Editing a minibinder against centriolar satellite-associated tubulin polyglutamylase complex regulator 1

Target sequence: MCTKMNPDRFNPTLSVDEYLAETNVLFYLNDAVTQLLEHKEEYTQFGIVRYFAEYFSSVKNGNHVLFREFGYIKATAHNRASFIRVLWRCFRQIGKNGDLLAMLEYSSLLQLLCPDFPVEMVQHAARSDLA

Starting binder sequence: DIEEALEELLELAKEIKKKIEKKDVSINDIFALFFAFQKYMREARKNGNDGDEADEIEDEVEELLIKAWDVIFEKAS

Predicted starting complex, target first:
Amino acid sequence: MCTKMNPDRFNPTLSVDEYLAETNVLFYLNDAVTQLLEHKEEYTQFGIVRYFAEYFSSVKNGNHVLFREFGYIKATAHNRASFIRVLWRCFRQIGKNGDLLAMLEYSSLLQLLCPDFPVEMVQHAARSDLA
Amino acid sequence: DIEEALEELLELAKEIKKKIEKKDVSINDIFALFFAFQKYMREARKNGNDGDEADEIEDEVEELLIKAWDVIFEKAS
Repeated sequence: MCTKMNPDRFNPTLSVDEYLAETNVLFYLNDAVTQLLEHKEEYTQFGIVRYFAEYFSSVKNGNHVLFREFGYIKATAHNRASFIRVLWRCFRQIGKNGDLLAMLEYSSLLQLLCPDFPVEMVQHAARSDLA
Repeated sequence: DIEEALEELLELAKEIKKKIEKKDVSINDIFALFFAFQKYMREARKNGNDGDEADEIEDEVEELLIKAWDVIFEKAS
């Protein structure tokens, strides 16, 4: 890890450490490399440059959190916001057809998108008694 | 009717804002807000009132969801 970067080069009001904490760039670079190495044959058949471009595009649009583990989803503020926005989009898309989801269907969708979501949190939500 | 659904949604949002300040919001509050909003939008569509006012309410609900969600994960970390 290089720690000799000039803080003024990126943002004169942020130190290097503040910039790294605010952007989470090292977290996403590490995840991108980890995913590449775990799925090398799938991701590199179209080229490494394209892989990284698509990875960071997914981070930007928030779809990088789909079907990821709970620990990943909660790891950064951006990941947490991305996940609730995905849920919100799903619920709005279903609702466009005039359908109302039952409260248990909300929890089922949550667990579909994140299968290891803590059960105790989901169980409390499922007991909602909205008539 | 649309006025009842909107009043219910706004009252729930007010309650959830108080819970956010107290760090006492849960997934149940998230789902309740989803349901209240869907009920409002169903009524708004029936009455043709899904224009600018509904868009503003949608944006406010989304912002509130993000704040509530972040508090929930603070407690889980």

The target was centriolar satellite-associated tubulin polyglutamylase complex regulator 1 from Euteleosteomorpha, or possibly one domain of it. Its site combined hydrophobic helix residues, including Ile84, Trp88, Phe91 and Tyr106, with positively charged Arg80, Arg85 and Arg92 and a loop around Leu100. The 77-residue binder met this surface with its second helix (contacts from positions 27 to 45) and its third (58 to 76).

Every structure, gain, loss and neutral result here was computed rather than measured. Edited residues always belong to the binder, and the partners they touch belong to the target.

1. V61K and D70N changed a valine resting on the target's Trp88 and an aspartate salt-bridged to Arg80. Predicted affinity fell relative to the start. Lys61 found no steady partner, while Asn70 hydrogen-bonded to Arg80. A charged lysine may have covered the tryptophan less well than a compact hydrocarbon, though neither edit was tested alone.

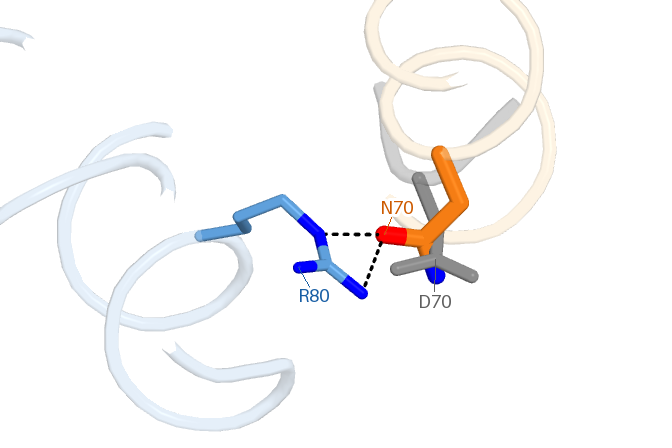
D70N beside target Arg80, with the old side chain in gray, the new one in orange and the target in blue. Throughout, dashed lines are the polar contacts of just the one model drawn; the text follows the consensus of the predictions, so the two can differ.

2. F31I, F35L, E58Y and F73N came together. Binder Phe31 and Phe35 had touched Tyr106, Glu58 had paired with Arg92, and Phe73 had lain against Phe70, Lys74 and Arg80. The set was predicted to be very damaging. No reliable binding arrangement emerged, so contacts could not explain the loss.

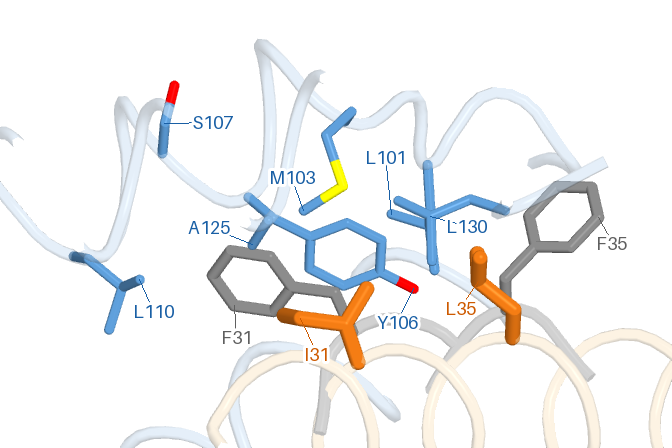
F31I and F35L near target Met103, Tyr106 and Leu110.

3. Q38E, E58L, L65F and F73H replaced a glutamine hydrogen-bonded to Tyr106 and the Leu101 backbone, along with residues touching Arg92, Trp88 and Phe70, respectively. This variant was expected to be a much weaker binder than the start. Its placement was too uncertain to suggest a cause.

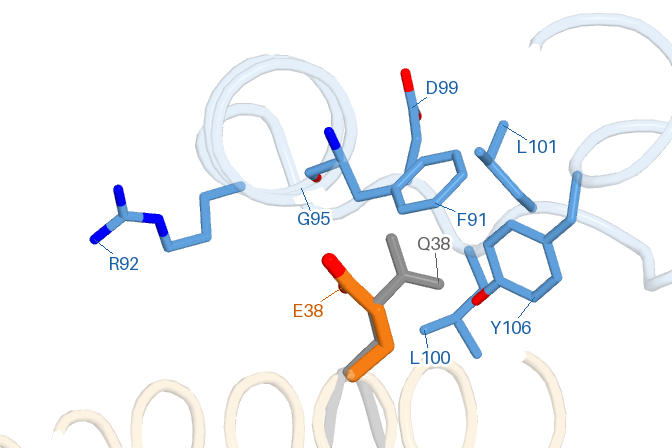
Q38E, overlaid on the earlier design's pose, near target Leu100, Leu101 and Tyr106.

4. F31N, R42Q, D70N and S77L altered the ring lying among Met103, Tyr106 and Leu110, an arginine against Leu100, the partner of Arg80 and a serine grazing Lys74. The edits were predicted to be tolerated, with no clear gain, and were not kept. Asn31 hydrogen-bonded to Tyr106 and Gln42 still touched Leu100, while Asn70 only brushed the target and Leu77 had no steady contact. Apparently neither the ring at 31 nor the Arg80 salt bridge was indispensable.

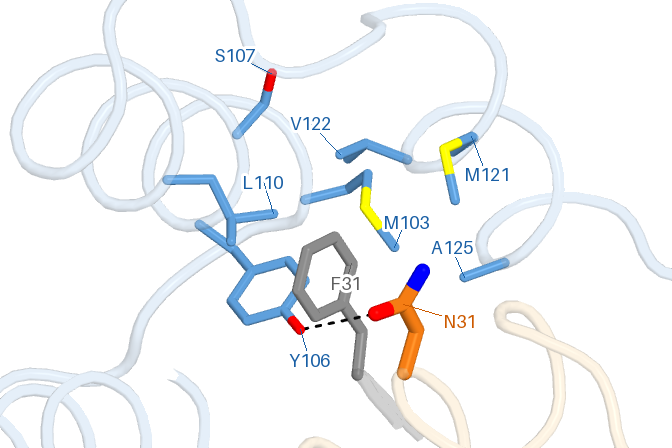
F31N beside target Met103, Tyr106 and Ala125.

5. F31K, K39M, I66L and F73V changed residues that had leaned on Tyr106, grazed Leu100, touched Arg85 and covered Phe70, respectively. Predicted affinity fell steeply. The complex could not be modelled reliably, leaving the responsible edit unknown.

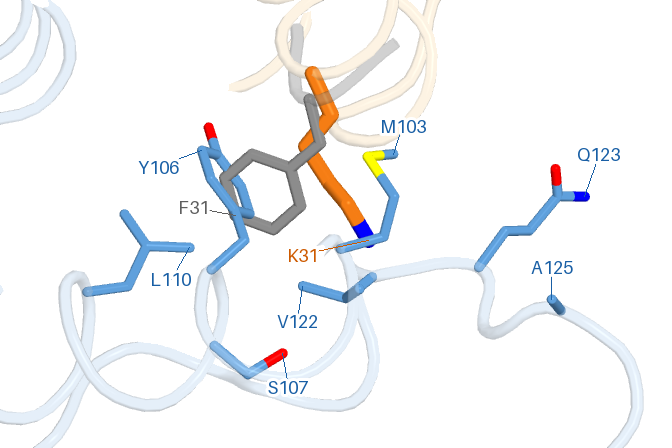
F31K among target Met103, Tyr106 and Leu110.

6. F31Q, F34W, R42M and I66E involved the binder's Phe34, which sat against Trp88, Phe91 and Tyr106. The other old residues had touched Tyr106, Leu100 and Arg85. A much weaker binder was expected, so the start remained the best design so far. With no dependable structure, it was unclear whether the larger ring or another edit was responsible.

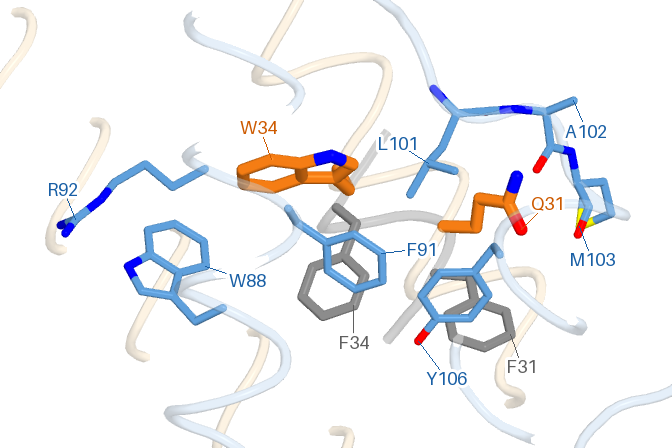
F31Q and F34W near target Trp88, Phe91 and Tyr106.

7. Q38R and M41E replaced the glutamine bonded to Leu101 and Tyr106 and a methionine with no steady partner. Predicted affinity rose, and both edits were carried forward. Arg38 lay along Phe91 and Gly95 while keeping a hydrogen bond to Tyr106, and Glu41 formed a salt bridge with Arg92. Arginine's reach and a new negative charge beside a positive target residue could each have helped.

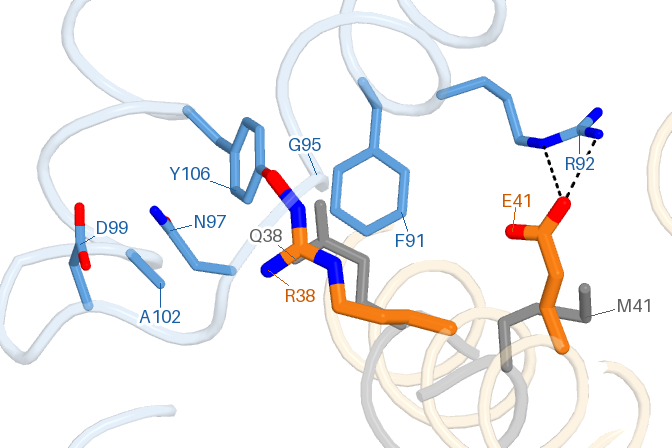
Q38R and M41E with target Phe91, Arg92, Gly95 and Tyr106.

8. R38K and S77R exchanged that new arginine, which touched Phe91, Gly95 and Tyr106, and the terminal serine near Lys74. The pair was predicted to be damaging. Lys38 bonded to the Gly95 backbone but lost Tyr106, and Arg77 made no lasting contact. Since lysine preserved the charge at 38, arginine's broader hydrogen-bonding tip may have mattered there.

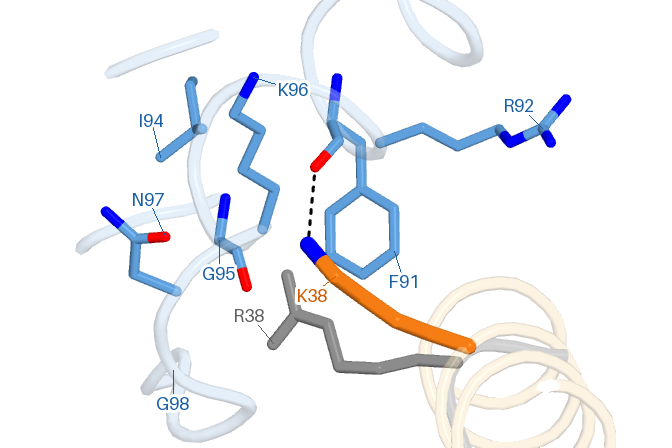
R38K beside target Phe91, Arg92 and Gly95.

9. E41S, E58K, L65I and I66R changed the glutamates paired with Arg92, a leucine on Trp88 and an isoleucine against Ala81 and Arg85. Predicted affinity fell far below that of the best design so far. Ile65 touched Ile84 and Trp88, but Ser41 and Arg66 lost their partners, and Lys58 sat near Arg92. Salt bridges to Arg80 and Arg85 also disappeared. Trading negative charge for positive probably suited this arginine-rich surface poorly.

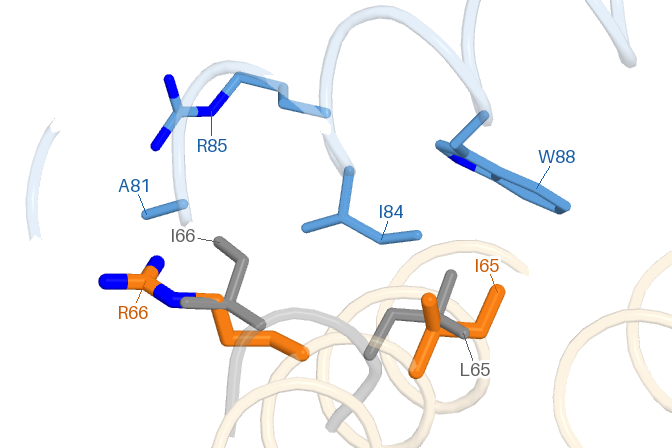
I66R and L65I near target Ala81, Ile84, Arg85 and Trp88.

10. F31Q, F35Y, R38P and F73R replaced residues gathered around the target's Tyr106, plus the ring against Phe70, Lys74 and Arg80. The combination was predicted to be severely damaging, and no trustworthy complex emerged. Proline tends to disrupt helices, which offered one possible explanation.

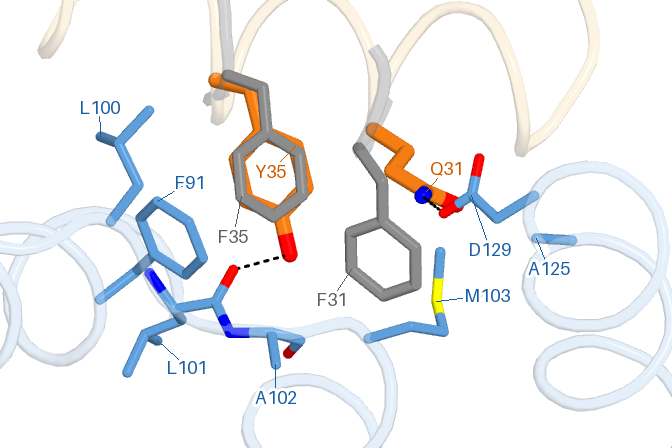
F35Y and F31Q near target Phe91, Leu100 and Met103.

11. I30V, F35Y, I66F and A76S altered light contacts with Ile84 and Lys74 at positions 30 and 76, Phe35's packing against Met103 and Tyr106, and Ile66's against Ala81 and Arg85. The result was expected to be a weaker binder. Phe66 touched Ile84 and Arg85, and Ser76's backbone bonded to Lys74, but Tyr35 only skimmed the target. Binder Arg38 also lost its hydrogen bond to Tyr106, suggesting a looser fit in that area.

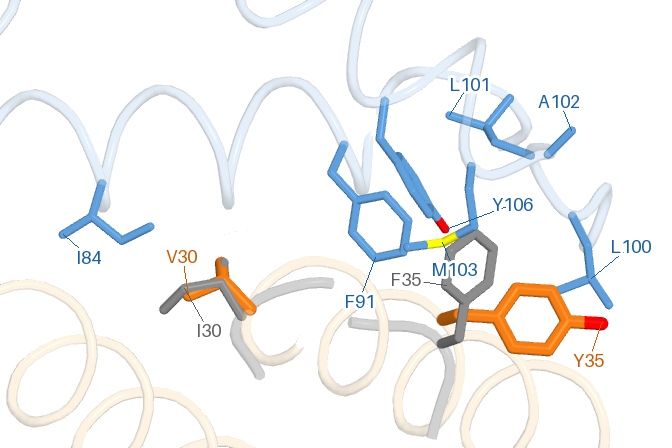
F35Y and I30V with target Ile84, Phe91, Leu100 and Tyr106.

12. F35Y, F37D, R42Q and W69E were combined. Binder Phe35 had touched Met103 and Tyr106, Phe37 had covered Trp88 and Arg92, Arg42 had grazed the loop, and Trp69 had nestled among Arg80, Phe83, Ile84 and Phe117. Predicted affinity fell sharply. No reliable contacts were available, but putting acids on largely hydrophobic patches was a plausible cost.

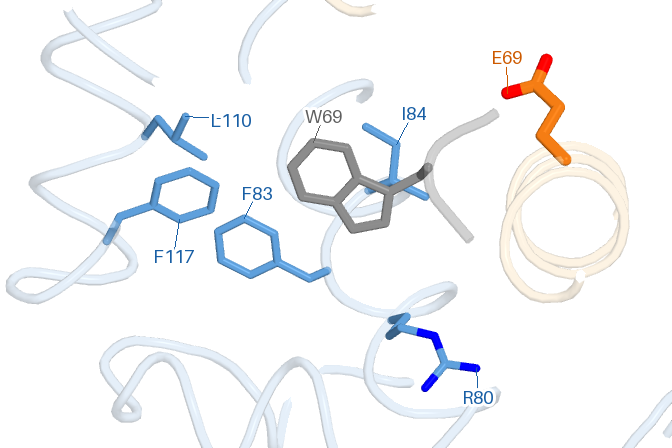
W69E, overlaid on the earlier design's pose, among target Arg80, Phe83, Ile84 and Phe117.

13. F34N, W69V, D70W and F73Q exchanged the rings facing Trp88, Phe83 and Phe70, as well as the aspartate paired with Arg80. This design was expected to be a far weaker binder and could not be placed with confidence. Losing so much aromatic surface from the existing contacts may have been too costly.

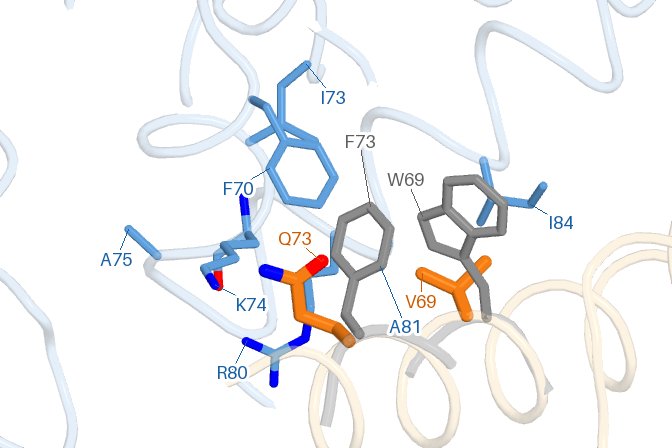
W69V and F73Q, overlaid on the earlier design's pose, near target Phe70, Lys74, Arg80 and Ile84.

14. N28Q, F35N, F73M and A76Y changed an asparagine grazing His124 and Ala125, the ring on Met103 and Tyr106, the ring on Phe70, and an alanine brushing Lys74. The set was predicted to be advantageous, and all four edits were kept. Asn35 hydrogen-bonded to Tyr106 and the Leu101 backbone, while binder Arg38 gave up its Tyr106 bond and touched more of the loop. Gln28 rested on Ala125, Met73 kept its predecessor's partners, and Tyr76 reached Met121. Polar pairing at the loop and wider packing at the helix end may both have contributed.

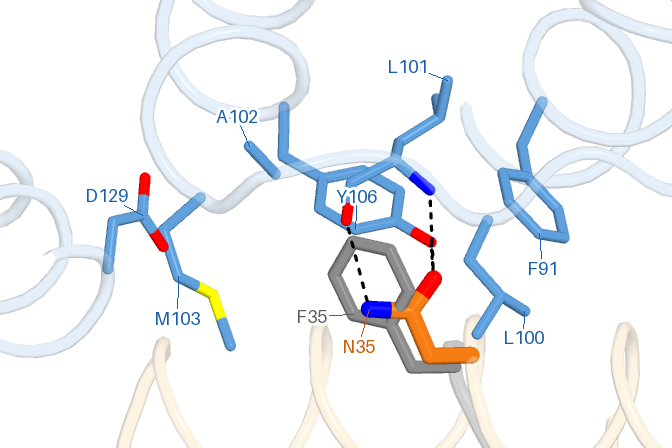
F35N beside target Leu100, Leu101 and Tyr106.

15. F34Y, I66M, D70Y and M73Y replaced residues against Trp88, Arg85, Arg80 and Phe70, respectively. Predicted affinity was about unchanged, and the edits were not carried forward. Tyr34 retained its aromatic neighbours, Met66, Tyr70 and Tyr73 all touched Ile84, and Tyr73 bonded to the Arg80 backbone. These contacts may have offset the lost Arg80 salt bridge, or that bridge may have contributed little.

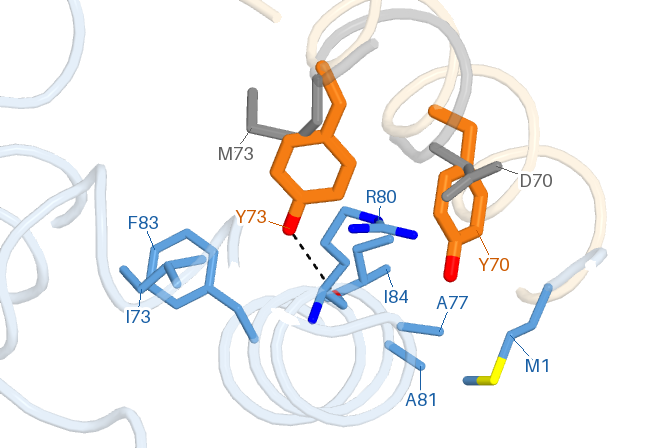
M73Y and D70Y near target Arg80, Phe83 and Ile84.

16. I27M, F34M, E58S and W69Y altered an isoleucine on Phe117 and Met121, the ring against Trp88 and Phe91, a glutamate paired with Arg92, and the tryptophan beside Phe83. A stronger binder was expected, and this became the best design so far. Met27 added contact with Leu110 and a bond from its backbone to Tyr106, while Ser58 hydrogen-bonded to Trp88 and Arg92. Met34 and Tyr69 preserved most of the earlier packing. The additions plausibly outweighed the lost salt bridge, though no edit was isolated.

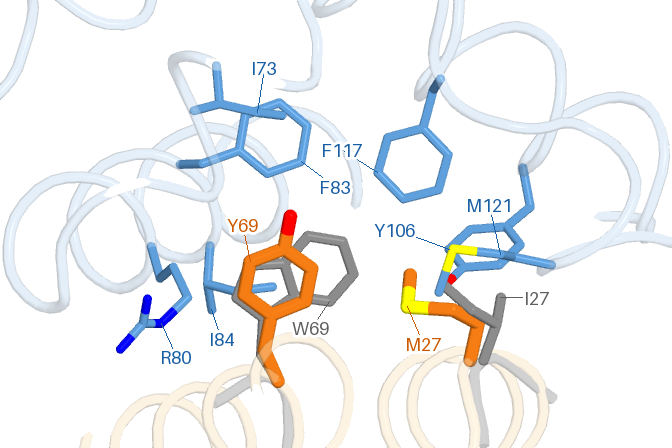
W69Y and I27M with target Phe83, Tyr106, Phe117 and Met121.

17. Q28K, L65F, I66T and Y69D changed a glutamine bonded to the Met121 and Val122 backbones, the leucine on Trp88, the isoleucine on Ala81, Ile84 and Arg85, and the tyrosine among Arg80, Phe83, Ile84 and Phe117. There was a large fall in predicted affinity. Lys28 gained a salt bridge to Asp129 and Phe65 packed more widely, but Thr66 kept only Ala81 and Asp69 only Ile84. The lost hydrophobic coverage probably outweighed the gains.

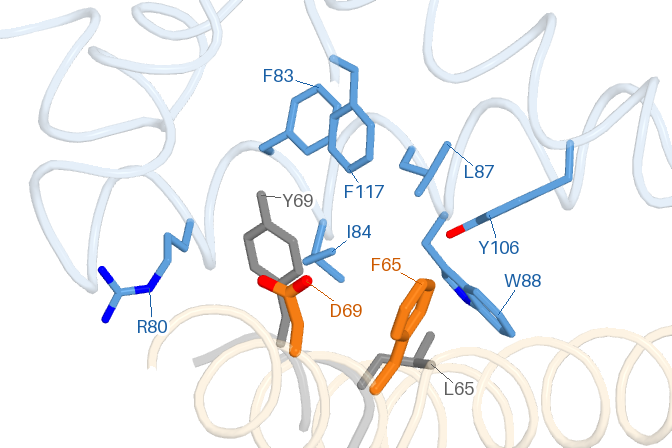
Y69D and L65F near target Phe83, Ile84, Trp88 and Phe117.

18. S58E, Y69W, M73F and Y76A restored starting residues. Binder Ser58 had bonded to Trp88 and Arg92, Tyr69 had covered the Phe83 patch, and Met73 and Tyr76 had touched Phe70 and Met121. The reversal was predicted to be damaging. Glu58 regained its salt bridge, but Trp69 lacked the Arg80 and Phe83 contacts, Phe73 traded Met121 for Ile73, and Ala76 missed Pro118. The newer residues apparently fitted better as a group.

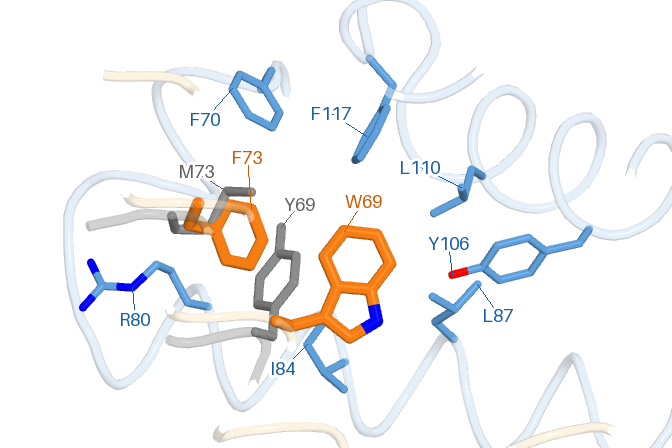
Y69W and M73F near target Phe70, Arg80, Ile84 and Phe117.

The best design overall came from trial 16 and was expected to be a much stronger binder than the start. It carried I27M, N28Q, F34M, F35N, Q38R, M41E, E58S, W69Y, F73M and A76Y.

Final binder sequence: DIEEALEELLELAKEIKKKIEKKDVSMQDIFALMNAFRKYEREARKNGNDGDEADEISDEVEELLIKAYDVIMEKYS

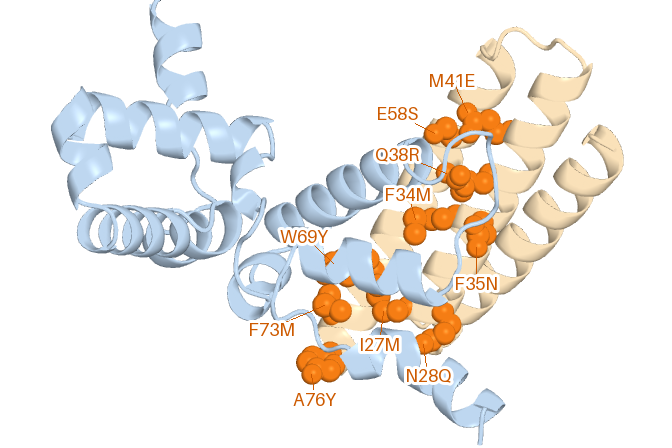
The whole final complex, with the target in pale blue, the binder in pale orange and side chains that differ from the start as orange spheres.

The predictions favored a binder with broad hydrophobic coverage. Binder positions 34, 37, 61 and 65 surrounded the target's Trp88, Ile66 lay against Ile84, and an aromatic ring at 69 met Phe83 and Phe117. Binder Met27, Met73 and Tyr76 extended the packing around Met121. Methionine could stand in for a ring at 34 and 73, and position 31 kept phenylalanine but accepted asparagine in one combination.

Near the target's loop, the predictions favored hydrogen bonding from asparagine at 35 and arginine at 38. Around its Arg92, they favored acidic or small polar partners, supplied by binder Glu41, Asp55 and Ser58. They disfavored combinations with lysine at 58 or 61, lysine or proline at 38, a charged residue at 37 or 66, or no ring at 69. Because every trial combined edits, these preferences for individual positions remain inferences.